Designing a nanobody against a fructose-specific PTS IIB component

A phenylalanine stands out from a helix in the middle of this binding site, with small nonpolar residues to one side and glutamates and lysines to the other. It belongs to the fructose-specific IIB component of a Bacillota phosphotransferase system (PTS), and the binder is a 118-residue nanobody. Every structure and binding effect described here is computed, so however believable it looks, none has been measured.

Target sequence: MKILAVTSCPAGVAHTFMAAEAIEKAAKNAGVAIKVETQGALGIENRIGPDDIKGAAAVVLTNDIPIRERERFNSLKIFNVSSTAMIKSAPKIIEAIEEKI

Starting nanobody: QVQLQESGGGLVQAGGSLRLSCAASGSISSIVYSGWYRQAPGKEREFVAAIRRSGSTNYADSVKGRFTISRDNAKNTVYLQMNSLKPEDTAVYYCAVVLAESEDDAYWGQGTQVTVSS

The two are predicted to dock like this:
Amino acid sequence: MKILAVTSCPAGVAHTFMAAEAIEKAAKNAGVAIKVETQGALGIENRIGPDDIKGAAAVVLTNDIPIRERERFNSLKIFNVSSTAMIKSAPKIIEAIEEKI
Amino acid sequence: QVQLQESGGGLVQAGGSLRLSCAASGSISSIVYSGWYRQAPGKEREFVAAIRRSGSTNYADSVKGRFTISRDNAKNTVYLQMNSLKPEDTAVYYCAVVLAESEDDAYWGQGTQVTVSS
């Protein structure tokens, strides 16, 4: 199973990368392939493209602020979580996705 | 509070190689992101490569297969190995670092000039 994530955190660029790290680690530990795009003061990095979307079961978006280019994901099941929840509870987020896919 | 020093730039012929270093000093608690950016005259700064604390790397399409980002956590240093250099790689290269406990934007170095002659 492959999933996607996009992180963008208003608290600062550090939280954006901490959320990305947390969900990457949780996915790896669960045997779930993941690609994480970050959006912040450094711009969009590790951008999710059309080929990534075709192979993905779902996308997890931080919802503290609107992520850019959200329409790319209209064909996927979307899970919205706060950046704090992603940092603190990434394993539970991965489990919940696995149960609903 | 954090100081970044780039080194390793210079003049090189097309097809050649350079290795850039960015050493971080000061109050360095935990680095979650290190990246390289470049700016050519008259152009905007552009992304080159990044490495996250997890070890994940990311590259601009224009440098994939030619450039490799790496780090030495013991020295708080990030590297950019640049192979198969082209004249279009000519730019001032900047490193950027994000700390886990910072609510500020990234810390930036002063830049190092890379010039690739044909």

Numbering runs sequentially along each chain, with no antibody scheme. The central phenylalanine is the target's F17, and its helix also carries A14, M18, E21, E24 and K25. Target loops supply V13, L42, E45 and N46. At the start, the nanobody's CDR1 and CDR3 gather around F17, CDR2 faces E21 and E24, and the framework meets L42 and E45. Each step mutates the current lead, the best nanobody so far, and is judged against it.

Step 1. We begin with Y33K/R52F/N58H/D105R. In CDR1, Y33 touches the target's F17 and L42 and hydrogen-bonds to E45. In CDR2, R52 forms a salt bridge with target E24 and bonds to the V36 backbone, while N58 rests against target N46. D105 in CDR3 only grazes the target. The set is predicted to be helpful and becomes the current lead. K33 stays against target F17 and gains a salt bridge with E45, and F52 adds a ring beside F17. H58 hydrogen-bonds to target E24, which has lost its bonds to binder positions 52 and 54. R105 remains peripheral. Better burial of F17, with both glutamates still partnered, may explain the gain, but no one mutation can claim it.

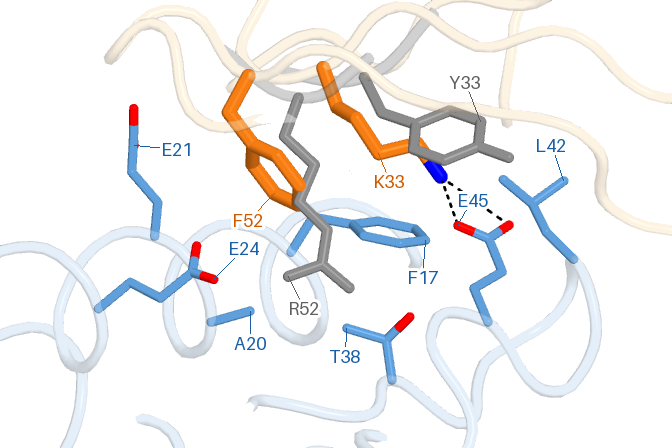
R52F and Y33K near target F17, E24 and E45, with old side chains in gray, new ones in orange and target residues in blue. Dashes in these pictures mark polar contacts in a single prediction; the text follows the consensus of the predictions, so the two can differ.

Step 2. S56I changes a CDR2 serine that just reaches the target's E24. The variant ranks better and takes over as the current lead. I56 lies against target E24 and K25, probably covering the hydrocarbon stems that these charged residues offer. Nearby, binder R53 trades its salt bridge with target E21 for a backbone hydrogen bond, and binder S54 also bonds to E21.

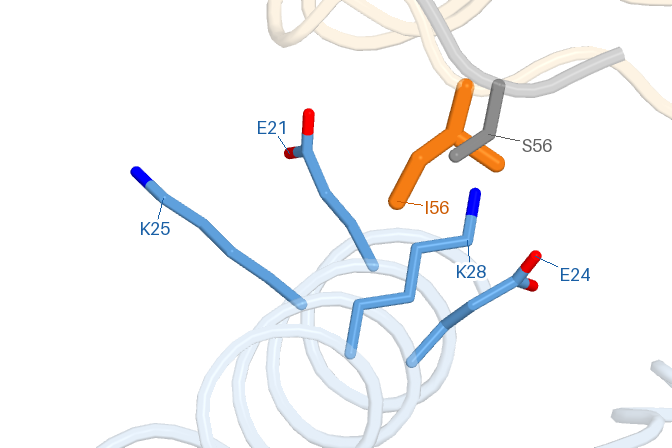
S56I beside target E21, E24 and K25.

Step 3. Next comes V32I/K33Y/F52Y/H58N. V32 in CDR1 touches the target's M18, K33 pairs with E45, F52 lies against F17 and E21, and H58 bonds to E24. The combination is predicted to be very harmful. I32 and Y33 reach more nonpolar surface, and Y52 keeps the same neighbors. However, the salt bridge to target E45 becomes a neutral hydrogen bond, N58 loses the bond to target E24, and framework F47 leaves E45. Weaker pairing with the glutamates is a plausible cause.

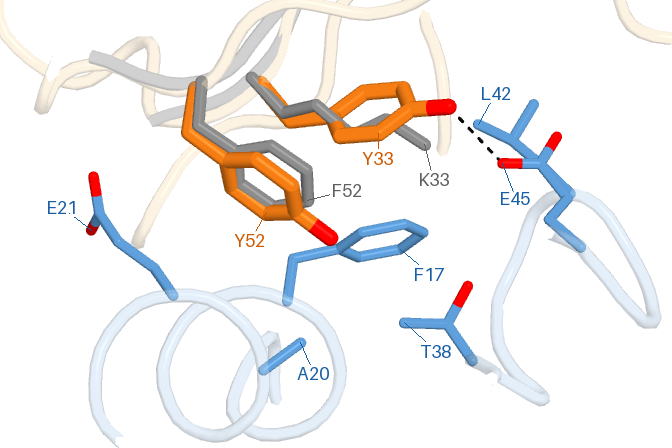
K33Y and F52Y with target F17, E21, L42 and E45.

Step 4. H58Y/Y59N alters adjacent CDR2 residues. H58 bonds to the target's E24 and touches N46, which Y59 only brushes. This pair ranks far worse. Y58 keeps both target partners, N59 has no lasting contact, and binder I56 slips off target K25. These modest changes hardly account for so large a drop.

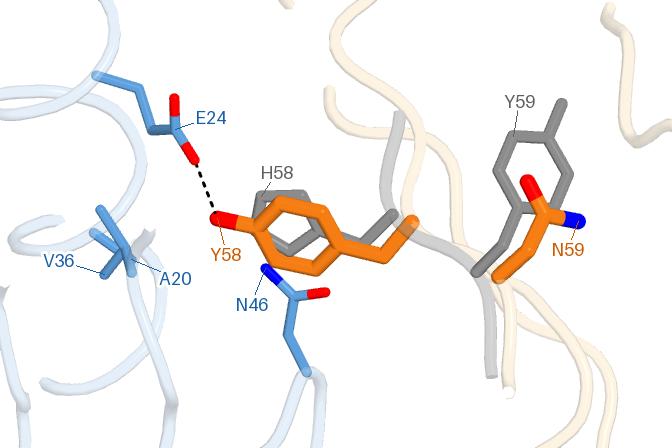
H58Y and Y59N near target E24 and N46.

Step 5. In V32I/F52W/V98P/R105Y, V32 starts against the target's M18 and F52 against F17 and E21. V98 in CDR3 covers target V13, A14 and F17, while R105 skims V13. The predicted harm is large. I32 and W52 touch more of the target, with the tryptophan reaching A20 and T38, but P98 retains only F17 and Y105 stays marginal. Binder R53 regains its salt bridge to target E21, while the hydrogen bonds from R53 and S54 to that glutamate disappear. The larger side chains may displace CDR2, or proline may distort CDR3.

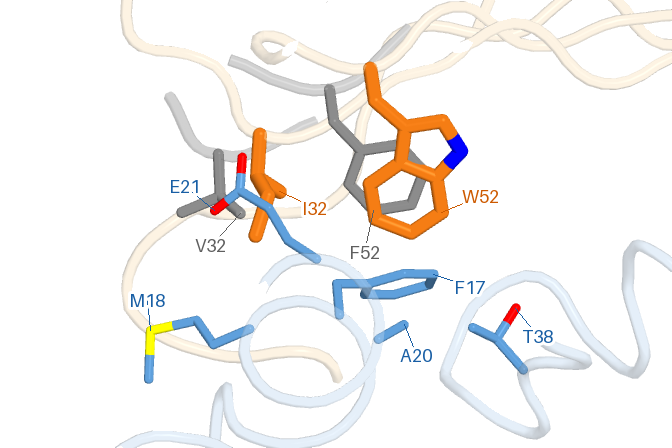
F52W and V32I around target F17, M18, A20, E21 and T38.

Step 6. K33R/I56F/Y59L/S102A replaces the lysine paired with target E45 and the isoleucine lying on target E24 and K25. Y59 and CDR3's S102 make only glancing contacts. The result ranks worse. R33 preserves the salt bridge and F56 extends to target K28, while L59 stays marginal and A102 loses touch. Binder R53 gives up its backbone bond to target E21. That might contribute, but the contacts identify no clear culprit.

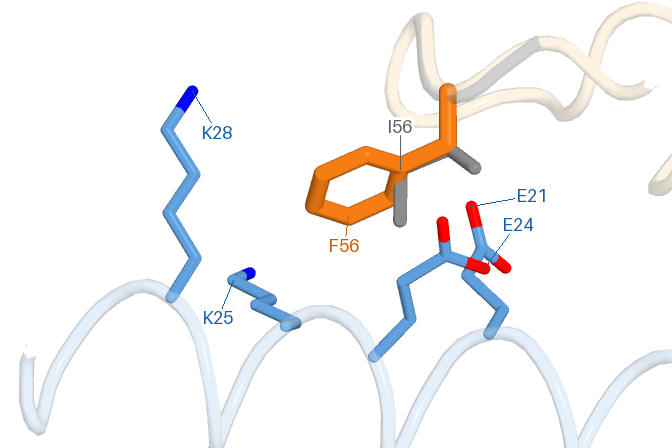
I56F alongside target E24, K25 and K28.

Step 7. Now consider R53S/S54G/H58K/R105Y. R53 and S54 hydrogen-bond to the target's E21, H58 bridges E24 and N46, and R105 sits at the edge near V13. Together the mutations are predicted to be strongly harmful. S53 and G54 still bond to target E21, and K58 forms a salt bridge with E24. Yet position 58 loses target N46, and binder F47 loses target E45. Glycine may also loosen the loop, so plentiful polar contacts need not mean a better fit.

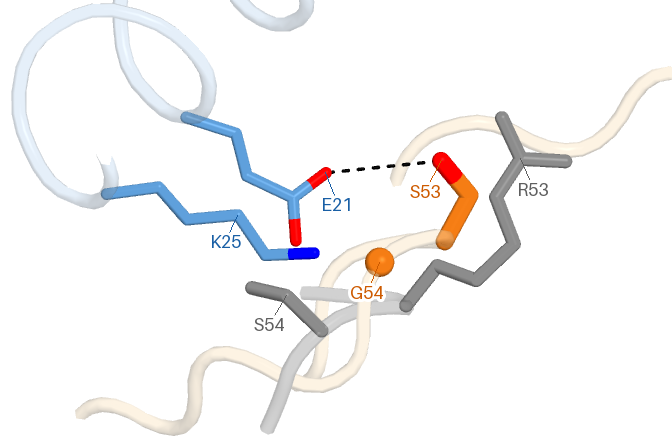
S54G and R53S next to target E21 and K25.

Step 8. H58N/L99M changes the histidine between the target's E24 and N46, plus a CDR3 leucine that scarcely meets A14. The variant falls far down the ranking. N58 bonds to target N46 but no longer to E24, and M99 is as peripheral as the leucine was. As in step 3, asparagine may be too short to serve E24, though it is not tested alone.

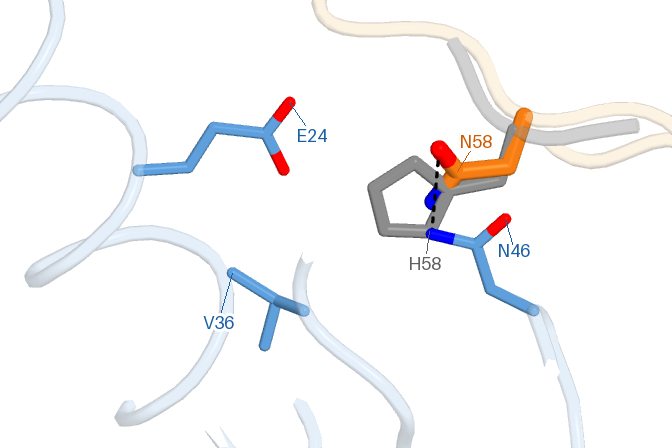
H58N with target E24, V36 and N46.

Step 9. H58Y is made on its own, again replacing the histidine that bonds to target E24 and touches N46. It is predicted to be very harmful. Y58 keeps both interactions, and the only loss is binder R53's backbone bond to target E21. The contacts explain little, although the longer ring may shift CDR2. This mutation alone is enough to produce a drop like that in step 4, and bonding to E24 is evidently not all that matters here.

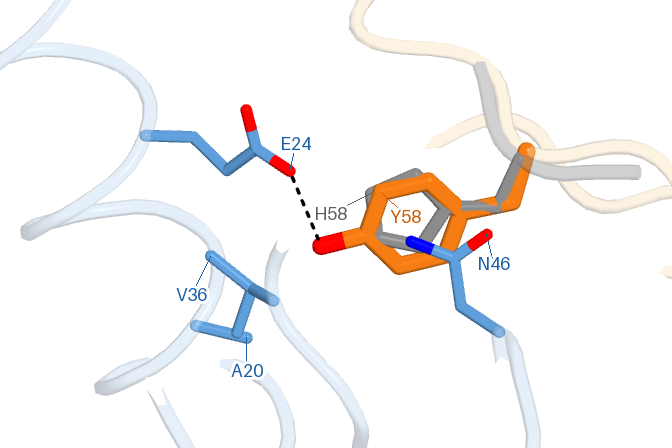
H58Y near target A20, E24 and N46.

Step 10. I56P/A100S involves the isoleucine covering the target's E24 and K25 and a CDR3 alanine lightly touching A14 and M18. The pair ranks much worse. P56 retains target E24 but loses K25, and S100 stays marginal. Binder F52 gains target A20, while binder R53 loses its backbone bond to E21. Proline probably covers less of the helix and constrains CDR2 unfavorably.

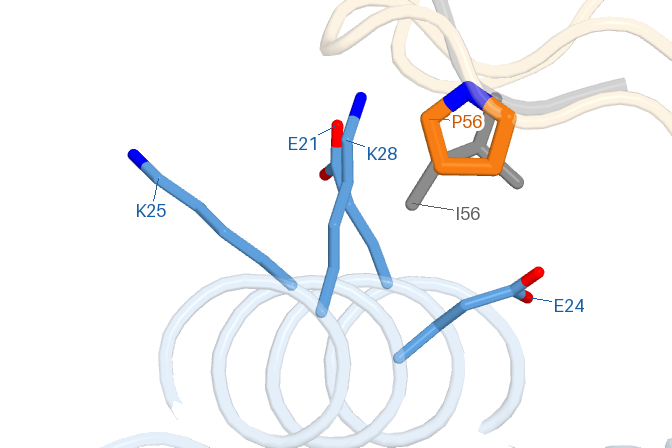
I56P facing target E21, E24 and K25.

Step 11. The mutations are I56V/V98Y/D104S/A106P. Beforehand, I56 spans the target's E24 and K25, and V98 covers V13, A14 and F17. In CDR3, D104 skirts the target's G12 and V13, and A106 just meets L42. The predicted effect is severely harmful. V56 falls short of target K25, Y98 keeps only F17, and S104 and P106 remain peripheral. Lost nonpolar contact at either 56 or 98 could be responsible.

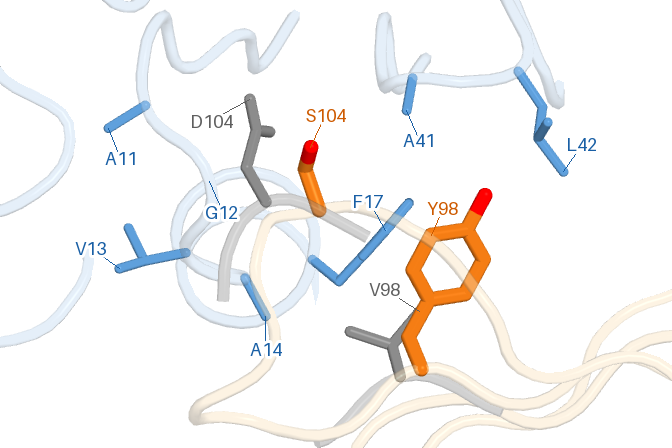
D104S and V98Y near target G12, V13, A14 and F17.

Step 12. S34V/A106V changes a CDR1 serine with no consistent target contact and the alanine at the edge of target L42. This variant ranks better, and both mutations pass into the current lead. V106 sits firmly against L42, plausibly filling space that alanine leaves open. V34 still makes no lasting target contact, but valine favors strand conformations and might steady the nanobody. The two contributions cannot be separated.

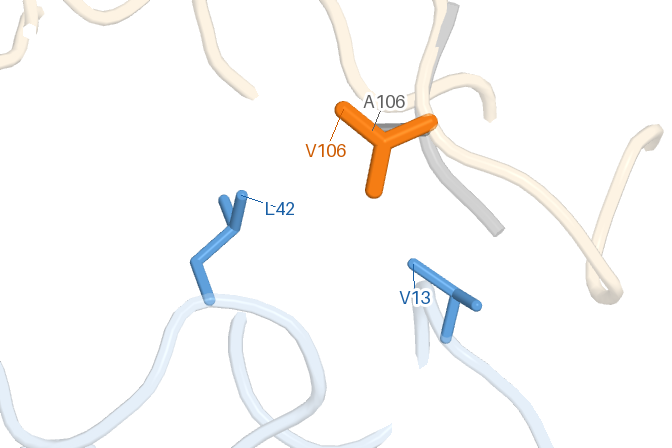
A106V beside target V13 and L42.

Step 13. A100M lengthens a CDR3 residue that lightly touches the target's A14. It is predicted to be harmless but brings no clear gain, so the current lead stays. M100 reaches target M18. The added contact may only just repay the cost of ordering a flexible side chain.

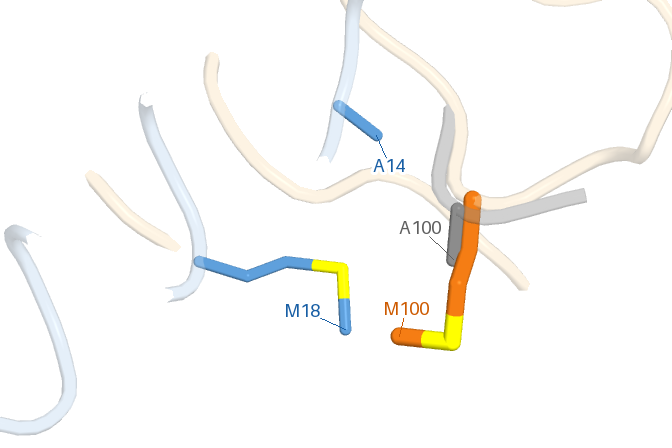
A100M with target A14 and M18.

Step 14. K33L/S54T/I56P/R105M replaces K33, which meets the target's F17 and E45, and S54, which bonds to E21. It also replaces I56 on target E24 and K25, and the peripheral R105. The variant ranks far worse. The model cannot place it reliably on the target, so its contacts are unknown. Leucine cannot form the salt bridge, and proline at 56 also appears in the poorly ranked step 10, making both reasonable suspects.

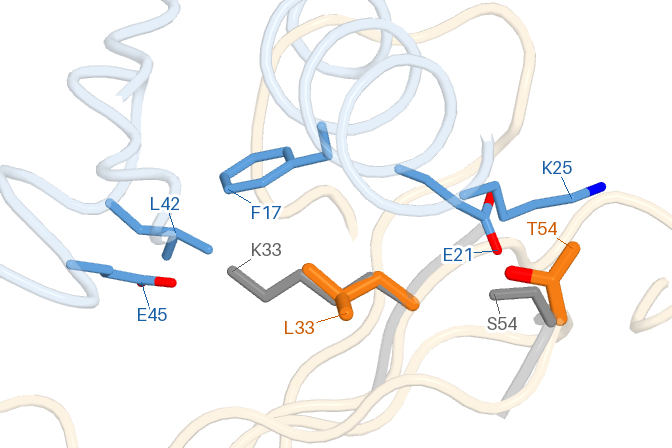
K33L and S54T near target F17, E21 and E45, with the variant laid onto the earlier design's pose.

Step 15. K33F changes only the lysine that lies against target F17 and pairs with E45. The mutation is predicted to do great harm. F33 still touches F17, but the salt bridge is gone, and a new contact between binder D104 and target A11 does not compensate. This suggests that the position needs a charged partner for E45 as well as nonpolar contact.

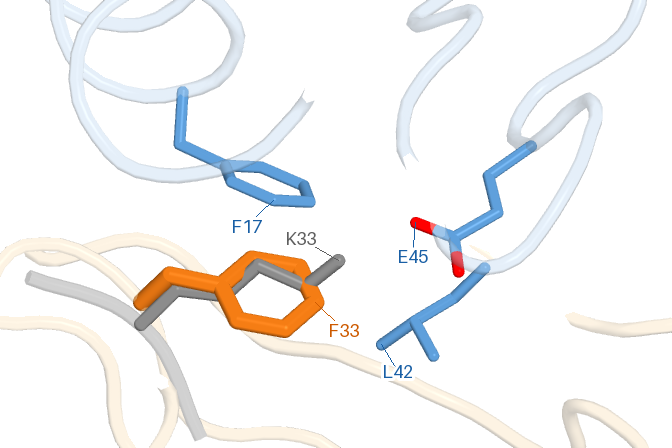
K33F among target F17, L42 and E45.

Step 16. E103D shortens a CDR3 glutamate whose backbone hydrogen-bonds to the backbone of target V13. The ranking is about the same, and the mutation is not kept. D103 has no persistent target contact, which suggests that this bond contributes little.

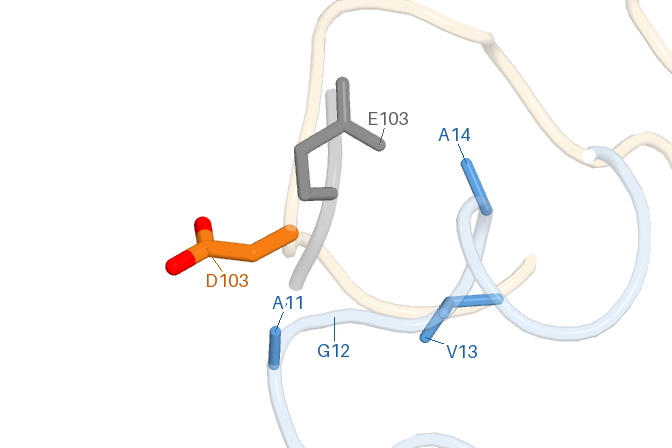
E103D near target G12, V13 and A14.

The best design overall comes from step 12 and carries Y33K/S34V/R52F/S56I/N58H/D105R/A106V. It ranks far better than the start, and its interface is predicted with confidence.

Final nanobody: QVQLQESGGGLVQAGGSLRLSCAASGSISSIVKVGWYRQAPGKEREFVAAIFRSGITHYADSVKGRFTISRDNAKNTVYLQMNSLKPEDTAVYYCAVVLAESEDRVYWGQGTQVTVSS

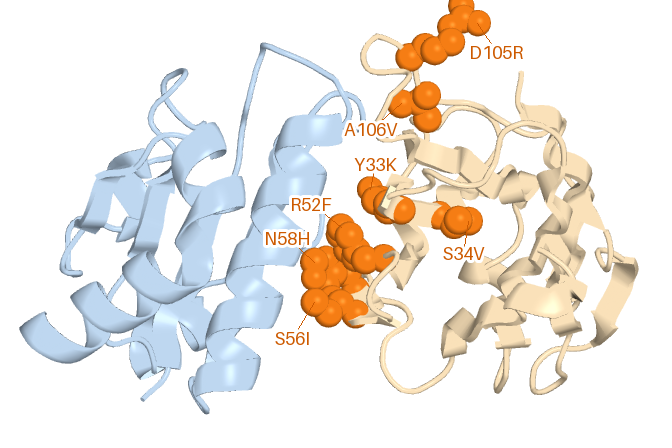
The whole final complex, with the target in pale blue, the binder in pale orange and side chains that differ from the start as orange spheres.

The predictions favor a binder that surrounds the target's F17 with nonpolar surface and gives the nearby glutamates well-placed partners. Binder V32, F52, V98 and the stem of K33 enclose F17, while the tip of K33 pairs with target E45, supported by framework Y37 and F47. Along CDR2, the favored arrangement has a small hydrogen-bonding serine at 54 for target E21, an isoleucine at 56 spanning E24 and K25, and a histidine at 58 between E24 and N46. Binder V106 and W108 provide nonpolar cover for target L42.

The clearest things to avoid are phenylalanine at binder position 33 and tyrosine at 58, each predicted to be very harmful alone. Other replacements at 33 and 58, proline or valine at 56, and proline or tyrosine at 98 also appear in poorly ranked variants, though only in combinations. Binder positions 100 and 103 tolerate the changes tried singly, and an extra contact does not by itself improve predicted binding.